The surface covered by this binder was a patch of strands and adjoining loops, where aromatic rings lay among charged side chains. It belonged to ribosomal RNA small subunit methyltransferase E from Cytophagales. Every structure here was predicted, and every verdict on binding was computed from those structures rather than measured.

The target sequence: MNIFYEPDIKNTLKLSEEESRHAIKVLRLTAGDLLYVVDGKGGYFKTQVSNAHEKRCELRILEEFPEFGKRDFYIHIAIAPTKNLDRIEWMVEKCVEIGVDEISFLQSRYSERKEIKIARIEKIAIGAMKQSLKAFLPKLNEMVRFEQFLKSDDFSGVQKFIAHLEESERKLLQHEIKTKEKYCILIGPEGDFSKEEISQAIASGFNPVSLGESRLRTETAGIVACHTLNLVNQ

The starting binder, a nanobody: QVQLQESGGGLVQAGGSLRLSCAASAAIRSFNYMGWYRQAPGKERAAAAAAGSRGSTWAADSVKGRFTISRDNAKNTVYLQMNSLKPEDTAVYYCAALRRNRLFEFYWGQGTQVTVSS

Numbering runs sequentially along each chain, not by an antibody scheme. In the starting model, the nanobody's three binding loops, CDR1 to CDR3, and part of its framework covered the target from Glu63 to Asp72. CDR3 also reached the target's N-terminus, Tyr36, Tyr44 and Leu133. Each mutant was compared with its parent, the best design up to that point.

## Mutant 1: p.Asn32Ile and p.Ser56Tyr

Together, p.Asn32Ile in CDR1 and p.Ser56Tyr in CDR2 improved predicted binding. Ser56 had hydrogen-bonded to the backbone of target Lys70 and rested against Arg71 and Asp72. The larger tyrosine lay against target Glu67 and Lys70 and hydrogen-bonded to Glu67. Ile32 grazed target Phe68, whereas the asparagine had made no steady contact. Neither mutation could take sole credit, and both were carried forward.

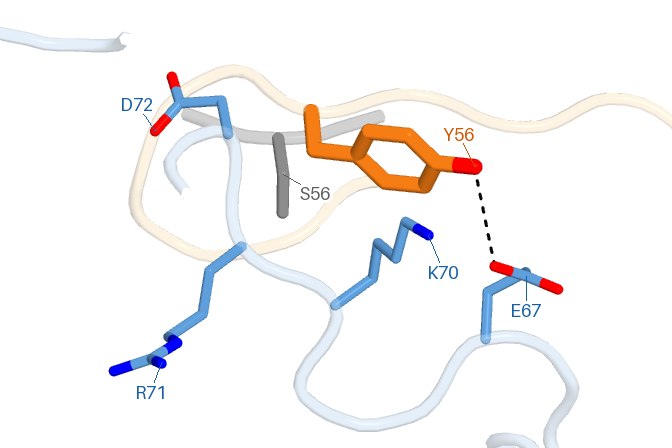
The p.Ser56Tyr site, with the old side chain gray, the new one orange, and target Glu67, Lys70, Arg71 and Asp72 blue. Only one of the repeated predictions is pictured each time, with dashes for its possible hydrogen bonds; the text goes by what most predictions agree on, which may be fewer bonds.

## Mutant 2: p.Arg54His and p.Trp58Ile

What p.Arg54His and p.Trp58Ile did, basically, was reduce predicted binding sharply. In the parent's CDR2, Arg54 had touched target Phe73 and Gln234, and Trp58 had covered Pro66 and Glu67. The mutant could not be placed reliably on the target. Losing the broad ring was a plausible cause, but the pair was not separated. The parent stayed.

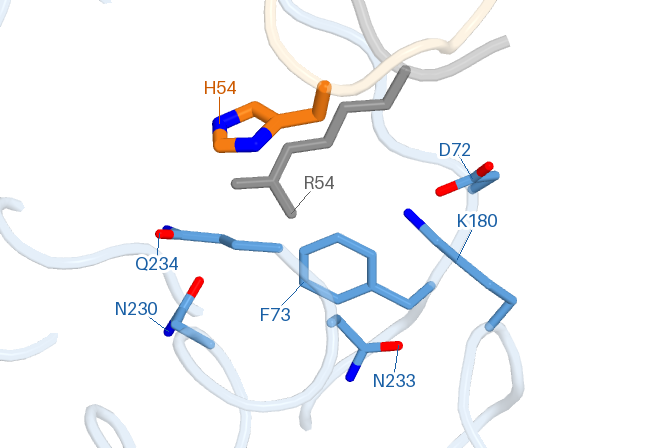
The p.Arg54His site, with target residues including Asp72, Phe73 and Gln234.

## Mutant 3: p.Tyr56Gln

Consider p.Tyr56Gln, which worsened modelled binding. Glutamine lay along target Lys70, Arg71 and Asp72 and hydrogen-bonded to the Arg71 backbone, but let go of Glu67. That suggested a flexible polar chain could not replace the tyrosine's ring and its bond to Glu67. Tyr56 remained.

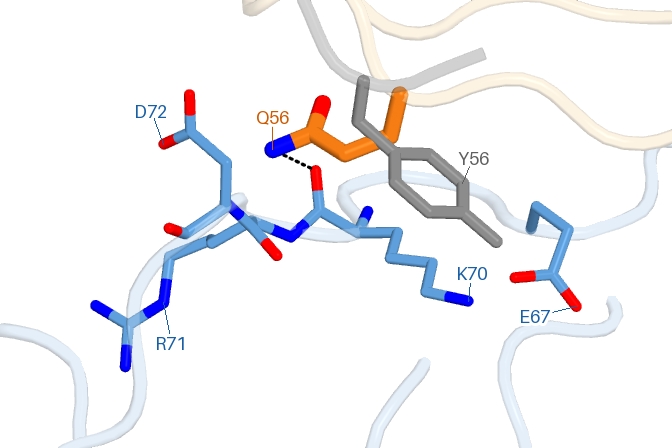
The p.Tyr56Gln site beside target Glu67, Lys70, Arg71 and Asp72.

## Mutant 4: p.Ala50Gly and p.Tyr56Arg

Next to the parent, the mutant with p.Ala50Gly and p.Tyr56Arg was predicted to bind far worse. Ala50, in CDR2, had no steady target contact, while Tyr56 had engaged target Glu67 and Lys70. Glycine might have loosened the loop, or arginine might have fitted poorly, but no trustworthy complex emerged to inspect. Both were dropped.

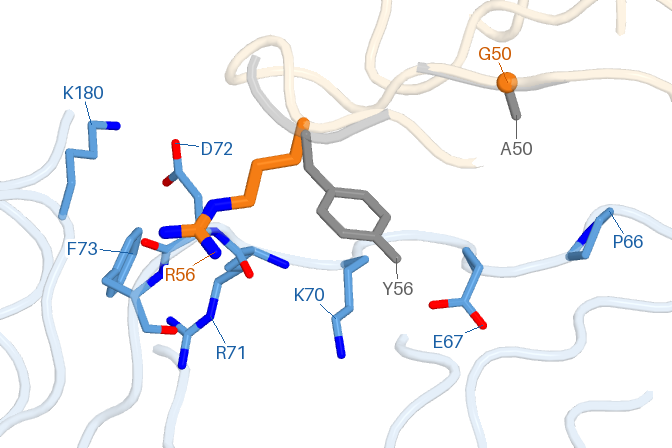
The p.Ala50Gly and p.Tyr56Arg mutant laid onto the parent's pose, near target residues including Glu67, Lys70 and Arg71.

## Mutant 5: p.Tyr56Arg

On its own, p.Tyr56Arg greatly weakened predicted binding. Again the nanobody found no dependable position, so arginine was enough to do the damage without Gly50. Besides removing the ring from target Glu67 and Lys70, it may have brought positive charge too near Lys70 and Arg71, although acidic residues were close too. The parent stood.

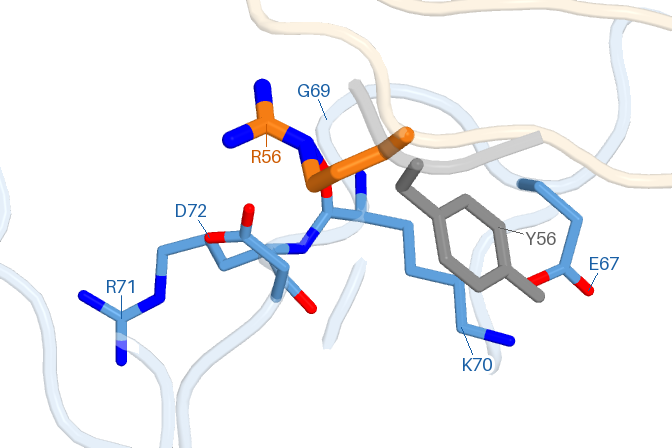
The p.Tyr56Arg site with target Glu67, Gly69, Lys70, Arg71 and Asp72.

## Mutant 6: p.Trp58Tyr

What p.Trp58Tyr did was leave computed binding about where it was. Tyrosine covered target Pro66 and Glu67, as tryptophan had. Aromatic faces pair well with proline, and apparently either ring would serve. Trp58 was retained.

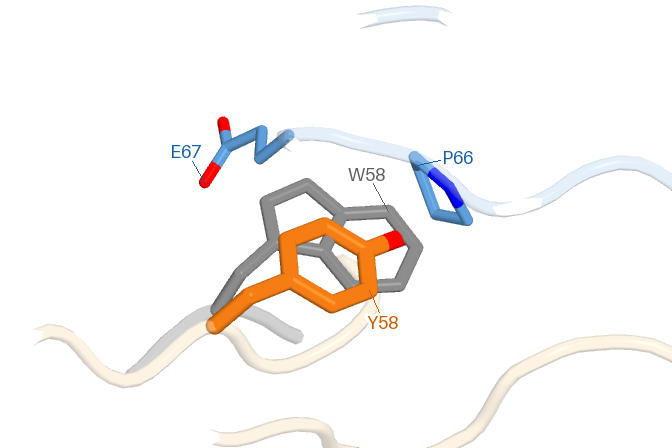
The p.Trp58Tyr site against target Pro66 and Glu67.

## Mutant 7: p.Leu103Pro

Take p.Leu103Pro in CDR3, which improved predicted binding. Leucine had only brushed target Leu133. Proline settled against it and restored a backbone hydrogen bond to target Tyr44 that the first mutant had lost, although binder Phe104 slipped away from both residues. Proline restricts the backbone, so it may have held the loop in a suitable shape. This became the parent.

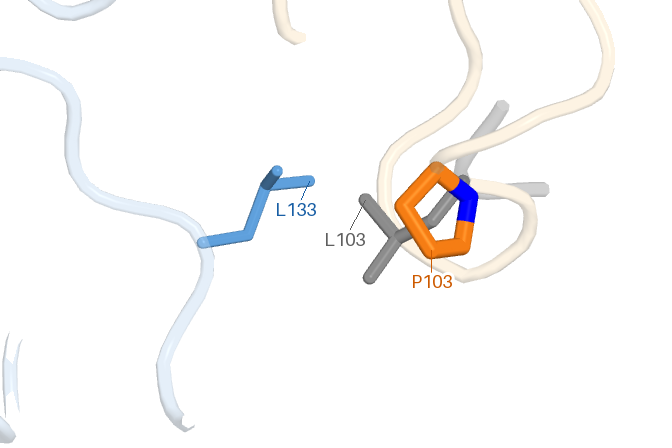
The p.Leu103Pro site beside target Leu133.

## Mutant 8: p.Leu98His

Compared with the parent, the p.Leu98His mutant was expected to bind about equally well. Both side chains at this CDR3 position leaned on target Phe68. Binder Tyr33 gained a hydrogen bond to the backbone of target Pro66, and binder Phe106 reached Phe68, with no evident net benefit. Leu98 stayed.

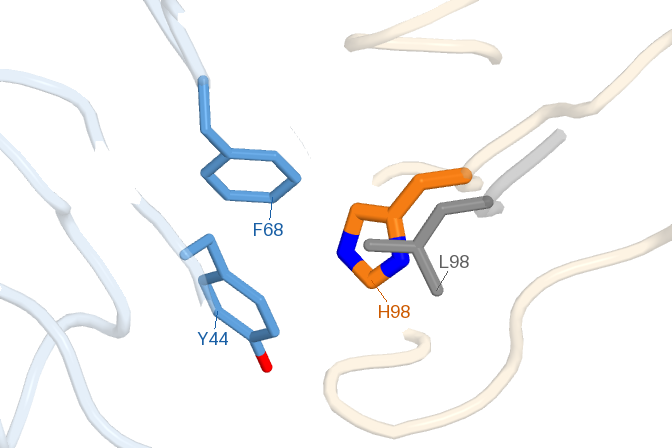
The p.Leu98His site with target Tyr44 and Phe68.

## Mutant 9: p.Arg54Gly

The mutation p.Arg54Gly strengthened modelled binding. In this parent, arginine had rested on target Gln234 and hydrogen-bonded to its backbone. Glycine made no lasting contact, while the binder's framework Tyr37 gained packing against target Glu63. The contacts did not really explain the gain, though glycine may have let CDR2 turn more easily. It was kept.

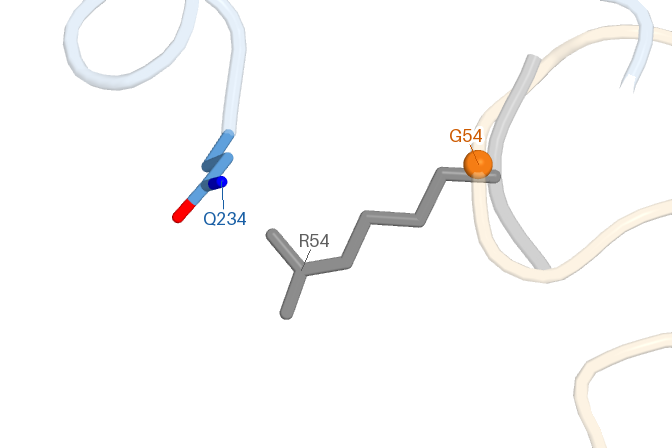
The p.Arg54Gly site near target Gln234.

## Mutant 10: p.Arg29Ser and p.Leu98Ile

What p.Arg29Ser and p.Leu98Ile did together was boost predicted binding. Position 29, in CDR1, had no steady target contact before or after. Leu98 had reached only target Phe68, whereas Ile98 also met Tyr44 and Phe65. Branching nearer the backbone perhaps fitted that aromatic cluster better, but the serine could have contributed too. Both went forward.

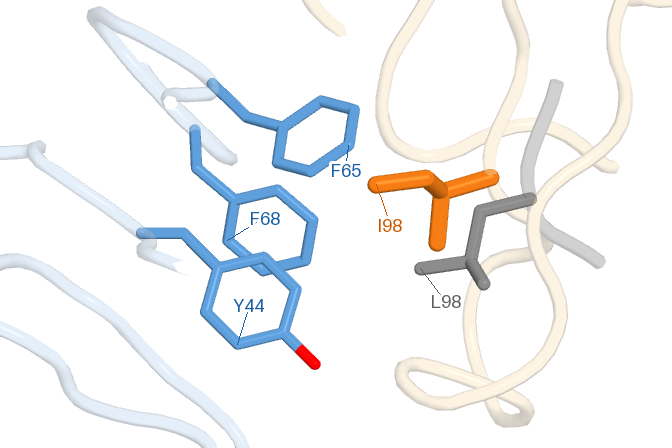
The p.Leu98Ile site among target Tyr44, Phe65 and Phe68.

## Mutant 11: p.Tyr33Arg

Consider p.Tyr33Arg in CDR1, which made computed binding far worse. Tyrosine had nestled against target Phe65, Pro66 and Phe68. Arginine still touched both phenylalanines and hydrogen-bonded to the Pro66 backbone, but its charge probably sat badly on so nonpolar a patch. Although some contacts formed elsewhere, binder Gly55 and Pro103 lost their backbone hydrogen bonds to target Asp72 and Tyr44, respectively. Tyr33 remained.

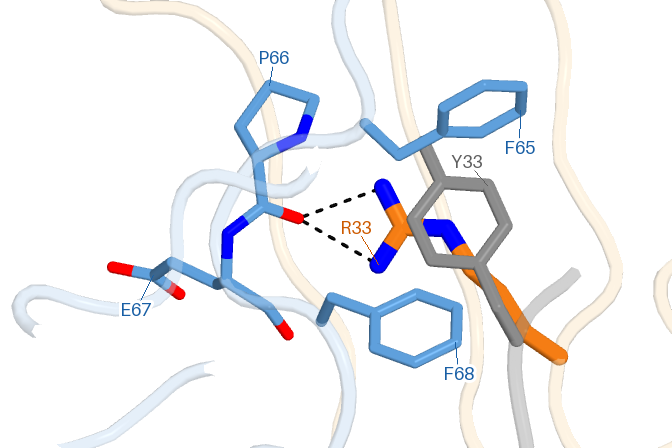
The p.Tyr33Arg site with target Phe65, Pro66, Glu67 and Phe68.

## Mutant 12: p.Phe104Leu

Beside the parent, the p.Phe104Leu mutant was predicted to bind worse. The CDR3 phenylalanine had spanned target Met1, Ile3 and Tyr36. Leucine instead met target Tyr44 and Leu133, while binder Pro103 lost its hold on both and Ile98 lost Tyr44. The smaller side chain seemed to abandon its own patch and disturb its neighbours. It was not adopted.

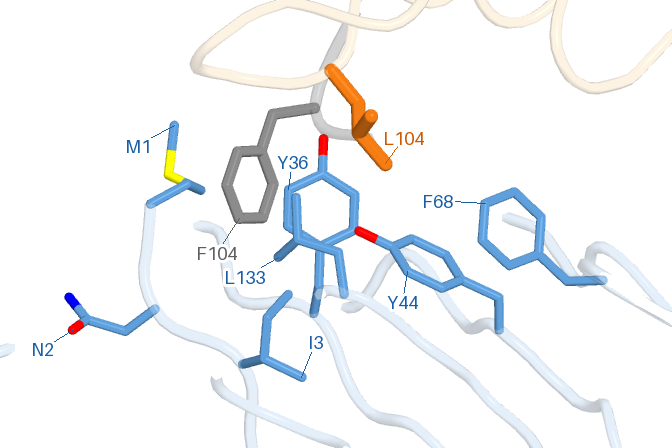
The p.Phe104Leu site, with target residues including Met1, Ile3, Tyr36, Tyr44 and Leu133.

## Mutant 13: p.Trp58Leu and p.Phe104Val

Combined, p.Trp58Leu and p.Phe104Val severely weakened predicted binding. One ring was taken from target Pro66 and Glu67, another from Met1, Ile3 and Tyr36, and the nanobody's placement became uncertain. Smaller aliphatic side chains probably could not cover those surfaces, though the blame could not be divided. Neither was kept.

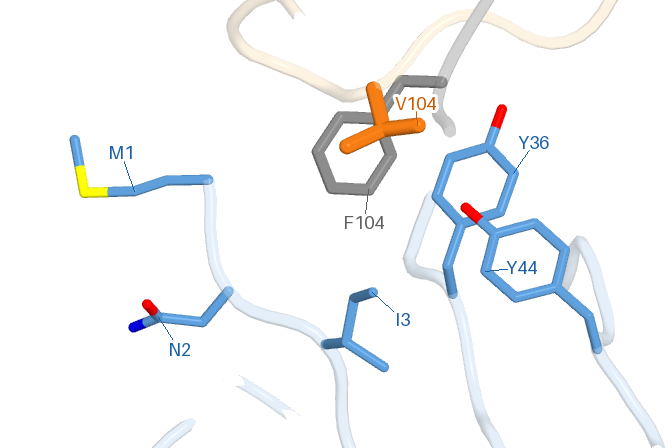
The p.Phe104Val site with target Met1, Asn2, Ile3, Tyr36 and Tyr44.

## Mutant 14: p.Phe106Glu

What p.Phe106Glu did, basically, was leave modelled binding much as it was. This CDR3 ring had touched target Tyr36, Tyr44, Lys46 and Phe65. Glutamate kept the Phe65 contact and formed a salt bridge with Lys46, which may have offset the lost packing. The parent stayed.

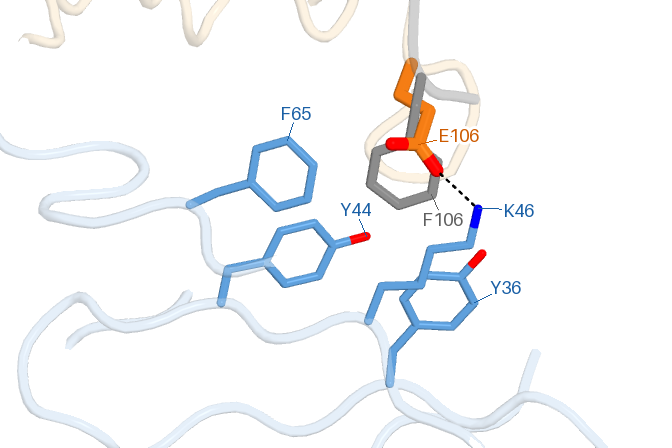
The p.Phe106Glu site with target Tyr36, Tyr44, Lys46 and Phe65.

## What the predictions favored

The best design was mutant 10, carrying p.Arg29Ser, p.Asn32Ile, p.Arg54Gly, p.Ser56Tyr, p.Leu98Ile and p.Leu103Pro. It was predicted to bind far better than the start, through a confidently modelled interface.

Its sequence: QVQLQESGGGLVQAGGSLRLSCAASAAISSFIYMGWYRQAPGKERAAAAAAGSGGYTWAADSVKGRFTISRDNAKNTVYLQMNSLKPEDTAVYYCAAIRRNRPFEFYWGQGTQVTVSS

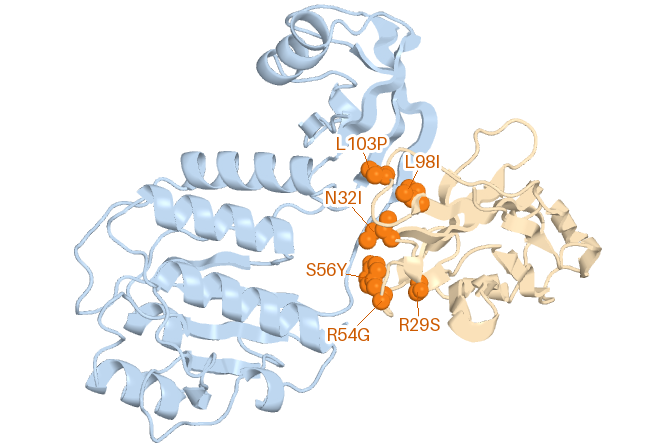
The whole final complex, with the target pale blue, the binder pale orange and side chains that differ from the start as orange spheres.

Above all, the predictions favored aromatic side chains on the binder: Tyr33 on target Phe65, Pro66 and Phe68, Tyr56 on Glu67 and Lys70, tryptophan or tyrosine at 58 over Pro66, and Phe104 on Met1, Ile3 and Tyr36. They also favored proline at 103 and glycine at 54. Isoleucines at 32 and 98 met target Phe68, though each arrived with a second mutation. Position 106 accepted either a ring or a glutamate paired with target Lys46. The framework's Tyr37, Arg45, Ala47 and Trp108, never varied, held the target strand from Glu63 to Pro66.

The changes to avoid, by these predictions, were arginine at 33 or 56, glutamine at 56 and a smaller aliphatic residue at 104. Aliphatic residues at 58 looked risky too, although they were tried only alongside other mutations.